# Substitutions in a minibinder against a Big-1 domain protein

Target sequence: MTRDPRTIAPGEKSTFTIQMDDSGRPLQDVEISFEVQPKEAGSMESDKVKTDAKGCATGIFVASKSIDKDVDALVKAKWKMGGQDKDCTMIVEVRPGLSKTK

Starting binder sequence: MKLELYFFKDKDGNTVVPVEFGDYSLATITIDKDGNVDVTYDENPKIKDYVKGVKEAKEEILKFVKKVVAEGFPPDDNGRKYEFVIQ

The target is a Big-1 domain-containing protein, or possibly one domain of it, from unclassified Candidatus Bathyarchaeota. Its site consists mostly of strands. Target Leu74, Thr89, Met90 and Ile91 offer a largely nonpolar surface, while the N-terminal segment offers backbone groups and the positive charges of target Arg3 and Arg6.

Each candidate is made from, and compared with, the parent: the best version so far of this 87-residue minibinder. Residues belong to the binder unless marked as the target's. All structures and outcomes are computed, with no experiment behind them.

## p.Glu20Ser

Problem: Glu20, in strand 2, forms a salt bridge with target Arg3, rests against target Met90 and hydrogen-bonds to the backbone of target Ile91. What does serine do here?

Solution: The modelled interface holds level, and the parent stays. Ser20 keeps only the contact with target Met90. Tyr6 gains a hydrogen bond to target Glu93, which may compensate, though Asp23 now lies near the like charge of target Asp4.

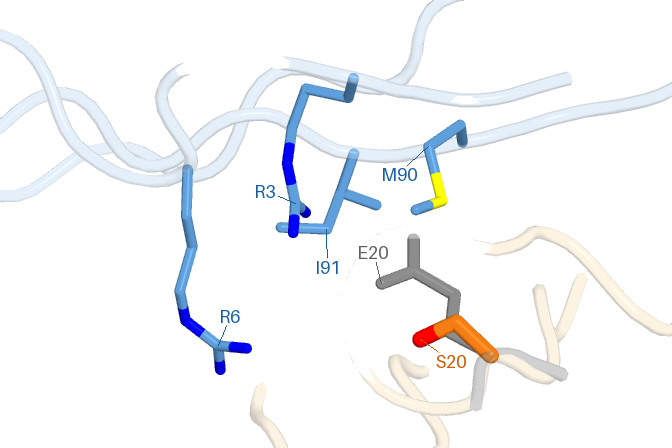
p.Glu20Ser, with the old side chain gray, the new one orange, and target Arg3, Arg6, Met90 and Ile91 blue. Here and below, any dashes link polar atoms that lie close in one sampled model; the discussion ignores those that don't recur across predictions.

## p.Glu43His

Problem: Loop residue Glu43 grazes target Asp21 and Lys86. How does histidine compare?

Solution: It performs about equally in silico and is not kept. His43 only brushes target Gln19 and Asp21, probably too lightly to matter.

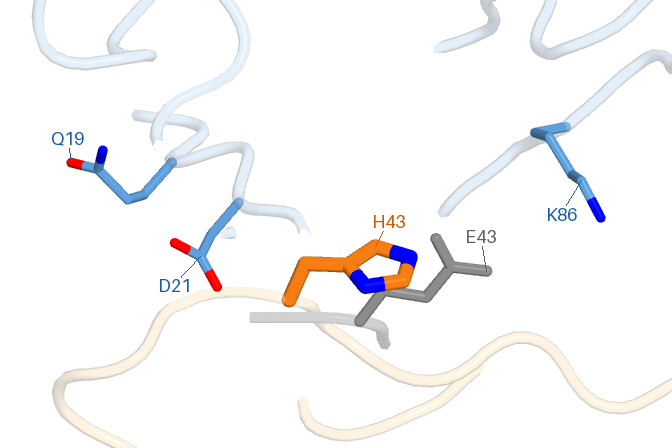
p.Glu43His near target Gln19, Asp21 and Lys86.

## p.Thr28Lys

Problem: Thr28, in strand 3, lies against target Thr89 and hydrogen-bonds to its backbone and side chain. What follows from lysine?

Solution: The candidate roughly ties with the parent, which stays. Lys28 forms a salt bridge with target Asp87 but approaches the positive target Lys76. Ser25 loses its bond to target Thr89, Pro18 shifts onto target Ile91, and Tyr6 reaches target Glu93. Gains and losses appear to cancel.

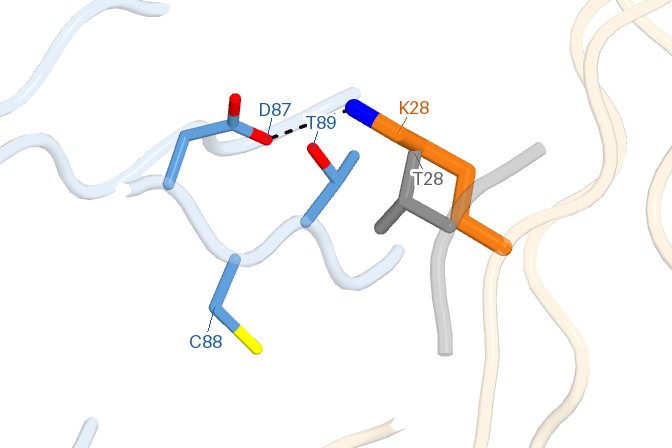
p.Thr28Lys beside target Asp87, Cys88 and Thr89.

## p.Glu43Asp

Problem: Glu43 only skims target Asp21 and Lys86. Does shortening it to aspartate matter?

Solution: The modelled interface is essentially unchanged, so glutamate remains. Asp43 just reaches target Asp21, again suggesting a peripheral position in this parent.

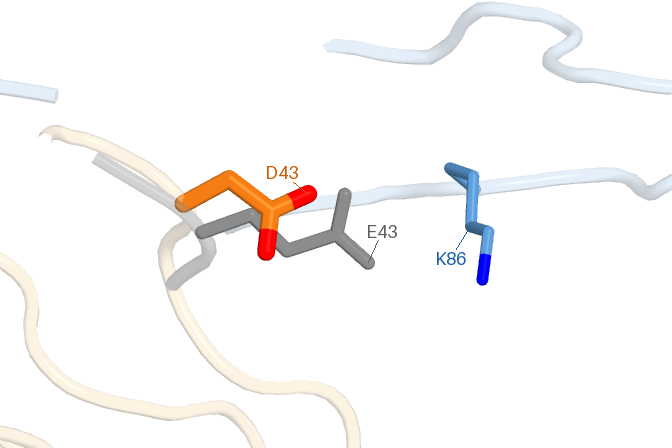
p.Glu43Asp with target Lys86.

## p.Lys9Pro

Problem: The backbone of Lys9, in strand 1, hydrogen-bonds to target Gln37. How does proline fare?

Solution: It makes no appreciable difference in silico and is not adopted. Pro9 has no lasting target contact, so that bond seems dispensable.

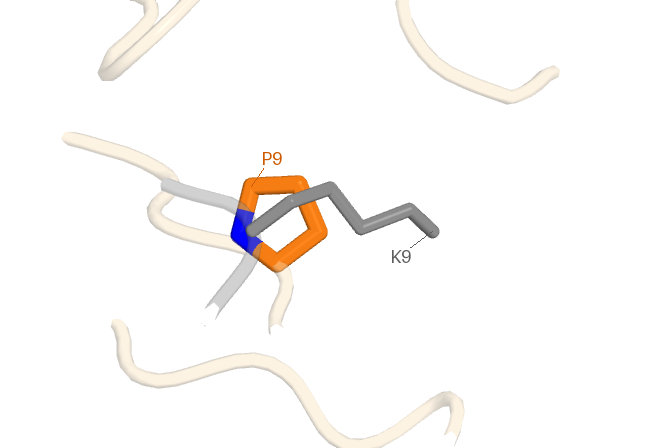
p.Lys9Pro, with no target residue near enough to draw.

## p.Asp10Glu and p.Pro18Glu

Problem: Asp10, in strand 1, grazes target Gln37, and Pro18, in strand 2, sits on target Leu74 and Thr89. What if both become glutamate?

Solution: The candidate underperforms in silico and is dropped. It has no reliable placement on the target, so its contacts are unknown. A charge facing a nonpolar patch is a plausible cause, but neither substitution is tested alone.

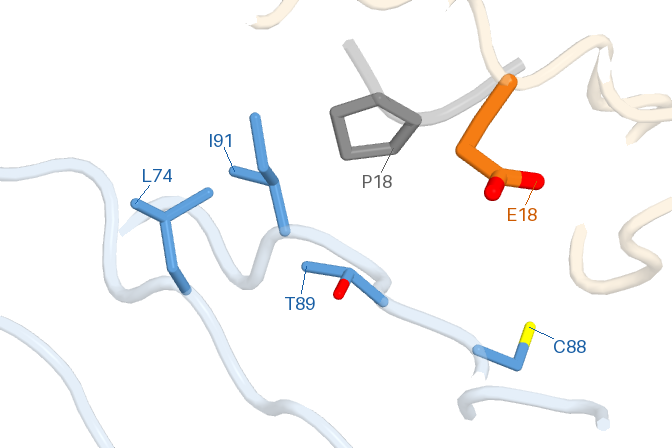
p.Pro18Glu with target Leu74, Thr89 and Ile91.

## p.Pro18Val, p.Asp42Met and p.Asn78Tyr

Problem: Pro18 rests on target Leu74 and Thr89. Loop residues Asp42 and Asn78 hydrogen-bond to the backbones of target Met1 and Asp72, respectively. What do valine, methionine and tyrosine bring?

Solution: The modelled interface deteriorates, and the parent stands. Val18 touches target Thr89, Met42 meets target Ile18 and Cys88, and Tyr78 meets target Val71. The old loop bonds vanish, as do the backbone pairing of Asp23 with target Arg3 and a bond from Thr28 to target Thr89. The new packing apparently cannot repay these losses.

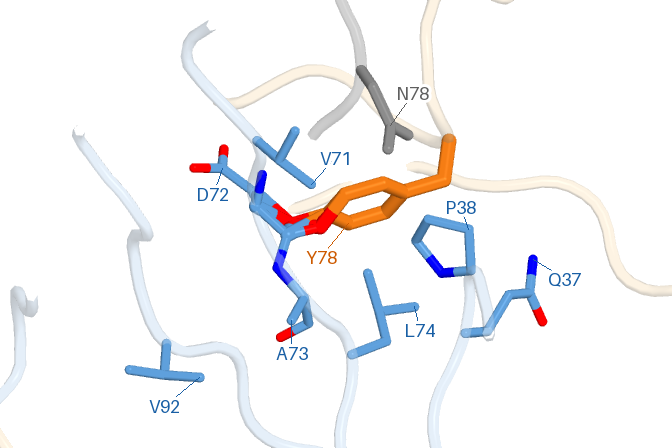
p.Asn78Tyr among target Gln37, Val71, Asp72 and Leu74.

## p.Asp23Val and p.Ser25Ile

Problem: Loop residue Asp23 holds target Arg3 by backbone pairing and a salt bridge. Ser25, in strand 3, pairs backbones with target Met1 and hydrogen-bonds to the backbone of target Thr89. How do branched, nonpolar replacements compare?

Solution: They underperform by a wide margin in silico and are discarded. No dependable binding arrangement emerges. Lost polar contacts and added bulk could both contribute.

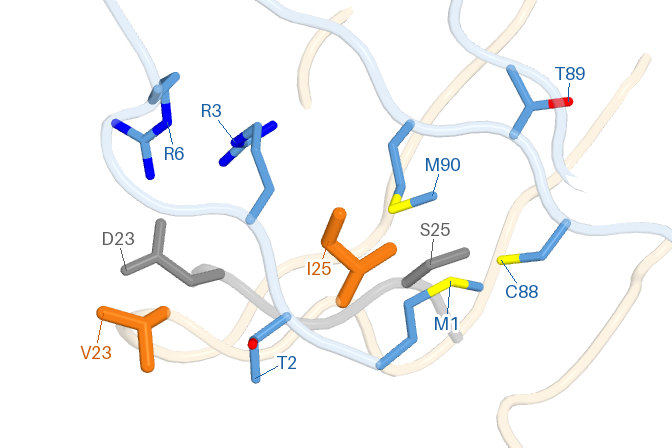
p.Ser25Ile and p.Asp23Val with target Met1, Arg3, Thr89 and Met90.

## p.Ser25Lys

Problem: Ser25 links the backbones of target Met1 and Thr89. What happens when it alone changes, to lysine?

Solution: The modelled interface deteriorates sharply, so serine stays. Again the binder cannot be placed reliably. A tight space suited to a small hydroxyl side chain would explain this and fit the isoleucine result.

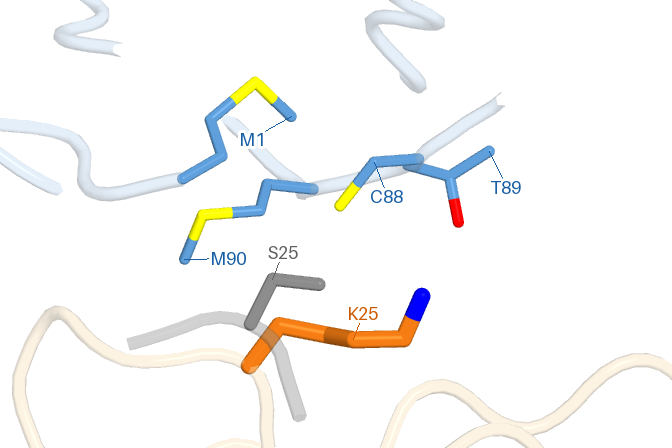
p.Ser25Lys with target Met1, Cys88, Thr89 and Met90.

## p.Pro18Lys and p.Glu43Leu

Problem: Pro18 contacts target Leu74 and Thr89, while Glu43 brushes target Asp21 and Lys86. What comes of lysine and leucine, respectively?

Solution: The candidate greatly underperforms in silico and is set aside. Its position on the target is uncertain. Since position 43 tolerates other changes, suspicion falls on a charge at position 18, although leucine is not cleared.

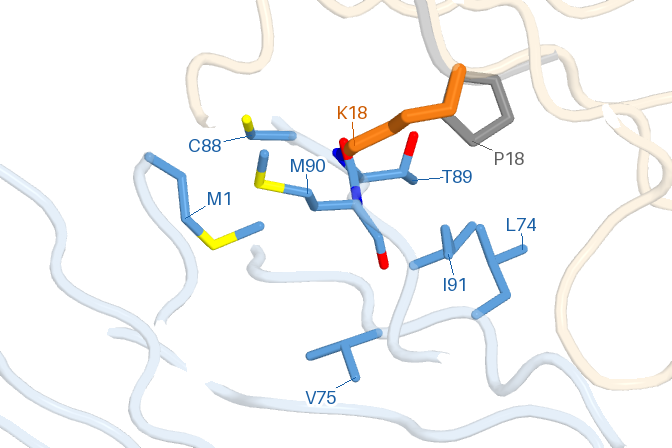
p.Pro18Lys, laid onto the parent's pose, with target Leu74, Thr89 and Ile91.

## p.Tyr24Arg, p.Asn44Ser and p.Asp77Pro

Problem: Tyr24, in strand 3, leans on target Thr2. In the loops, Asn44 leans on target Gln19 and Asp77 has no regular target partner. How do arginine, serine and proline fare together?

Solution: The modelled interface improves, and this candidate becomes the parent. The new residues touch the target only lightly, but Tyr6 bonds to target Glu93, Pro18 reaches target Ile91, and Asp23 settles against target Arg3. The benefit may be indirect, perhaps through loop shape, and belongs to the set as a whole.

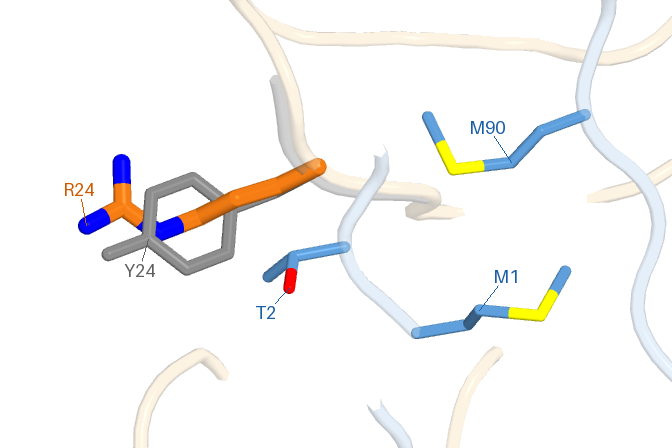
p.Tyr24Arg beside target Met1, Thr2 and Met90.

## p.Asn78Pro

Problem: In this parent, Asn78 lies against target Asp70 and hydrogen-bonds to target Asp70 and Arg95. What does a proline next to Pro77 do?

Solution: It outperforms asparagine in silico and is carried forward. Pro78 makes no persistent target contact, so its contacts do not explain the gain. Consecutive prolines may stiffen the loop in a useful shape.

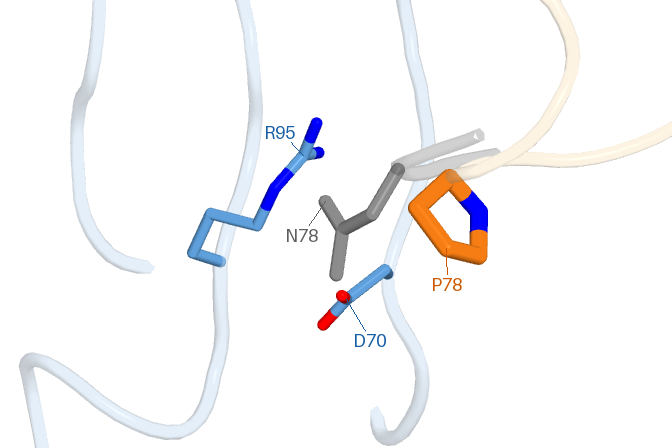
p.Asn78Pro with target Asp70 and Arg95.

## p.Glu4Trp, p.Lys9Leu and p.Glu20Leu

Problem: In strand 1, Glu4 forms a salt bridge with target Arg6, and Lys9 now lacks a stable target contact. Glu20 pairs with target Arg3 and Arg6 while still engaging target Met90 and Ile91. What if all three turn hydrophobic?

Solution: The modelled interface deteriorates severely, and the parent is retained. Trp4 finds no partner, Leu9 bonds through its backbone to target Gln37, and Leu20 rests on target Met90 and Ile91. Tyr6 and Gly22 lose their hydrogen bonds to the target arginines. Dismantling this polar network is the likely cost.

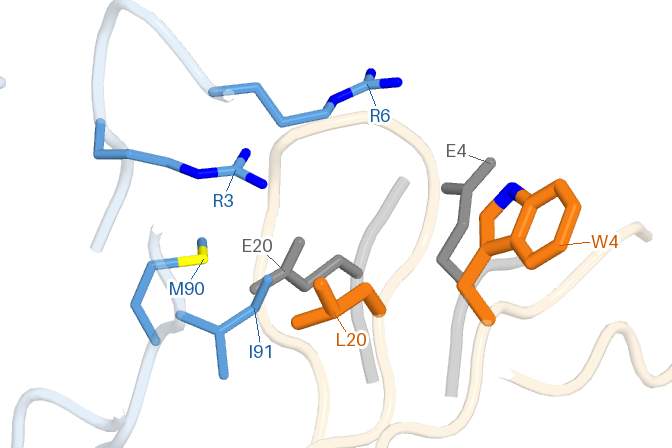
p.Glu20Leu and p.Glu4Trp with target Arg3, Arg6, Met90 and Ile91.

## p.Glu20Gly

Problem: Glu20 engages target Arg3, Arg6, Met90 and Ile91. What is the effect of removing its side chain?

Solution: The candidate underperforms heavily in silico and is rejected. Gly20 has no stable target contact, and Gly22 loses its bond to target Arg6. Serine's earlier tolerance may reflect its retained packing, or a parent in which Glu20 did not yet pair with target Arg6. Glycine may also loosen the strand.

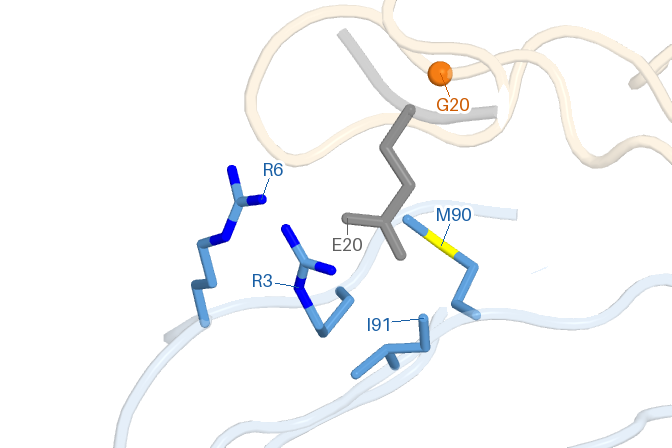
p.Glu20Gly with target Arg3, Arg6, Met90 and Ile91.

## p.Tyr6Phe and p.Asp23Ser

Problem: Tyr6, in strand 1, hydrogen-bonds to target Arg6 and Glu93 and covers target Ile91. Asp23 pairs with target Arg3 by backbone and charge, but sits near the negative target Asp4. How do phenylalanine and serine compare?

Solution: The modelled interface deteriorates greatly, and neither is kept. Phe6 retains only its packing on target Ile91, and Ser23 only its backbone pairing. Among other losses, Lys81 gives up a salt bridge with target Glu93. The hydroxyl, the carboxylate or both probably matter more than relief from repulsion.

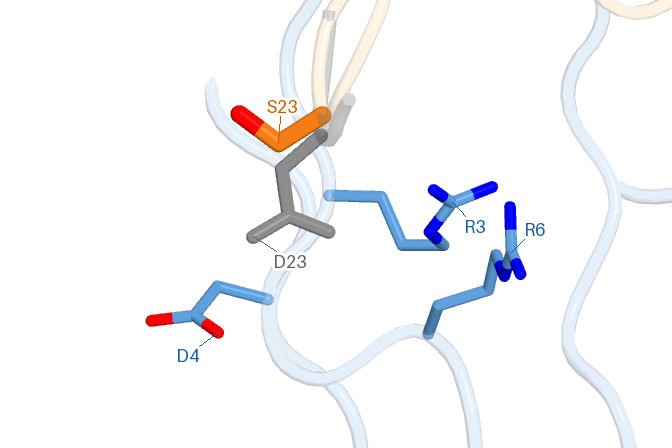
p.Asp23Ser near target Arg3, Asp4 and Arg6.

## p.Lys11Glu, p.Arg24Tyr and p.Pro77Glu

Problem: Loop residue Lys11 grazes target Gln37, and Arg24 skims target Met1, Thr2 and Met90. Pro77 now lies against target Asp70, Val71 and Asp72. What follows from two glutamates and a return to Tyr24?

Solution: This candidate underperforms in silico, leaving the parent in place. Glu11 brushes target Lys39, Tyr24 regains target Thr2, and Glu77 loses hold of the target. Tyr6 also loses its bond to target Glu93. Glutamate may suit the target's aspartates poorly, but position 77 is not tested alone.

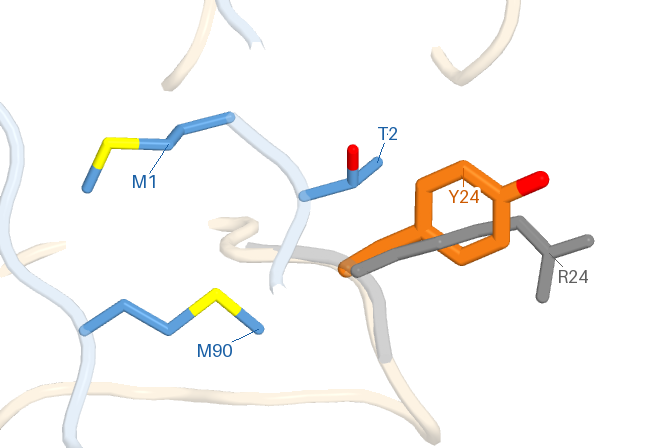
p.Arg24Tyr beside target Met1, Thr2 and Met90.

## p.Pro45Glu and p.Ile47Gly

Problem: Loop residue Pro45 rests on target Gln19 and Asp21, while nearby Ile47 makes no sustained target contact. What do glutamate and glycine do here?

Solution: The modelled interface improves greatly, and both are kept. Glu45 hydrogen-bonds to the backbone of target Met1, while Gly47 stays off the target. Asp42 now packs against target Cys88, Glu43 against target Lys86, and Lys11 against target Gln37. A more flexible loop may settle closer, though the two substitutions cannot be separated.

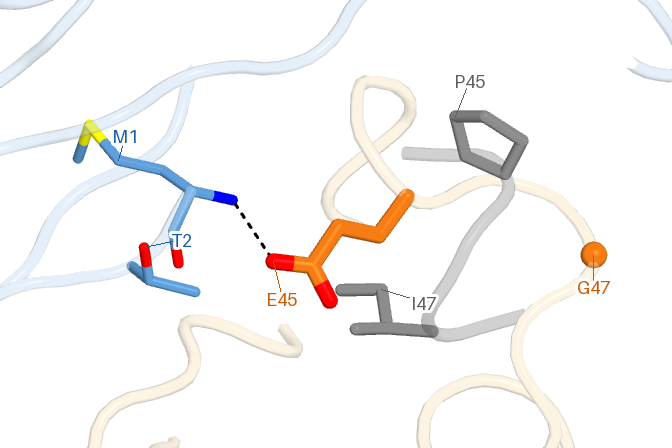
p.Pro45Glu and p.Ile47Gly near target Met1 and Thr2, with the old binder laid onto the new pose.

## The final design

The last candidate is the best overall and far outperforms the start in silico. It carries p.Tyr24Arg, p.Asn44Ser, p.Pro45Glu, p.Ile47Gly, p.Asp77Pro and p.Asn78Pro.

Final binder sequence: MKLELYFFKDKDGNTVVPVEFGDRSLATITIDKDGNVDVTYDESEKGKDYVKGVKEAKEEILKFVKKVVAEGFPPDPPGRKYEFVIQ

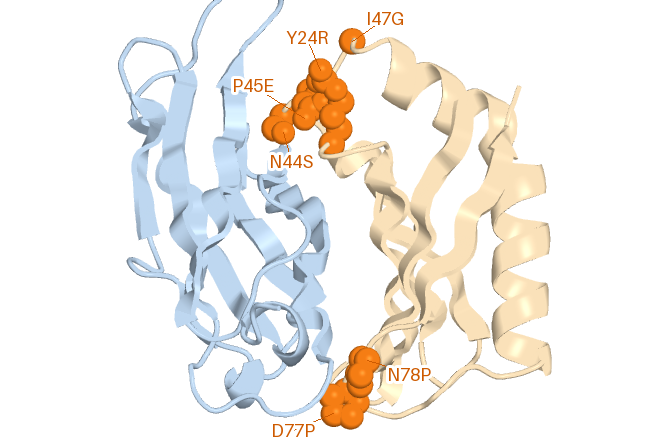
The final complex, with the target pale blue, the binder pale orange, and side chains that differ from the start as orange spheres.

## What this target wants

The predictions favor a polar network around target Arg3 and Arg6: acidic side chains at binder positions 4, 20 and 23, the hydroxyl of Tyr6, and the backbone of Gly22. They also favor a small serine at position 25, between target Met1 and Thr89, and compact, uncharged Pro18 over target Leu74, Thr89 and Ile91. Phe8 and Val16 add nonpolar cover for target Leu74, though neither is varied.

The predicted gains come mostly from the surrounding loops. Prolines at 77 and 78 suit the region by target Asp70, while Ser44, Glu45 and Gly47 accompany a closer fit near target Met1.

The predictions disfavor lysine at position 25 and glycine at position 20. Less certainly, because the evidence comes from combined substitutions, they also disfavor charge at position 18 and trading the polar partners of the target's arginines for hydrophobic residues.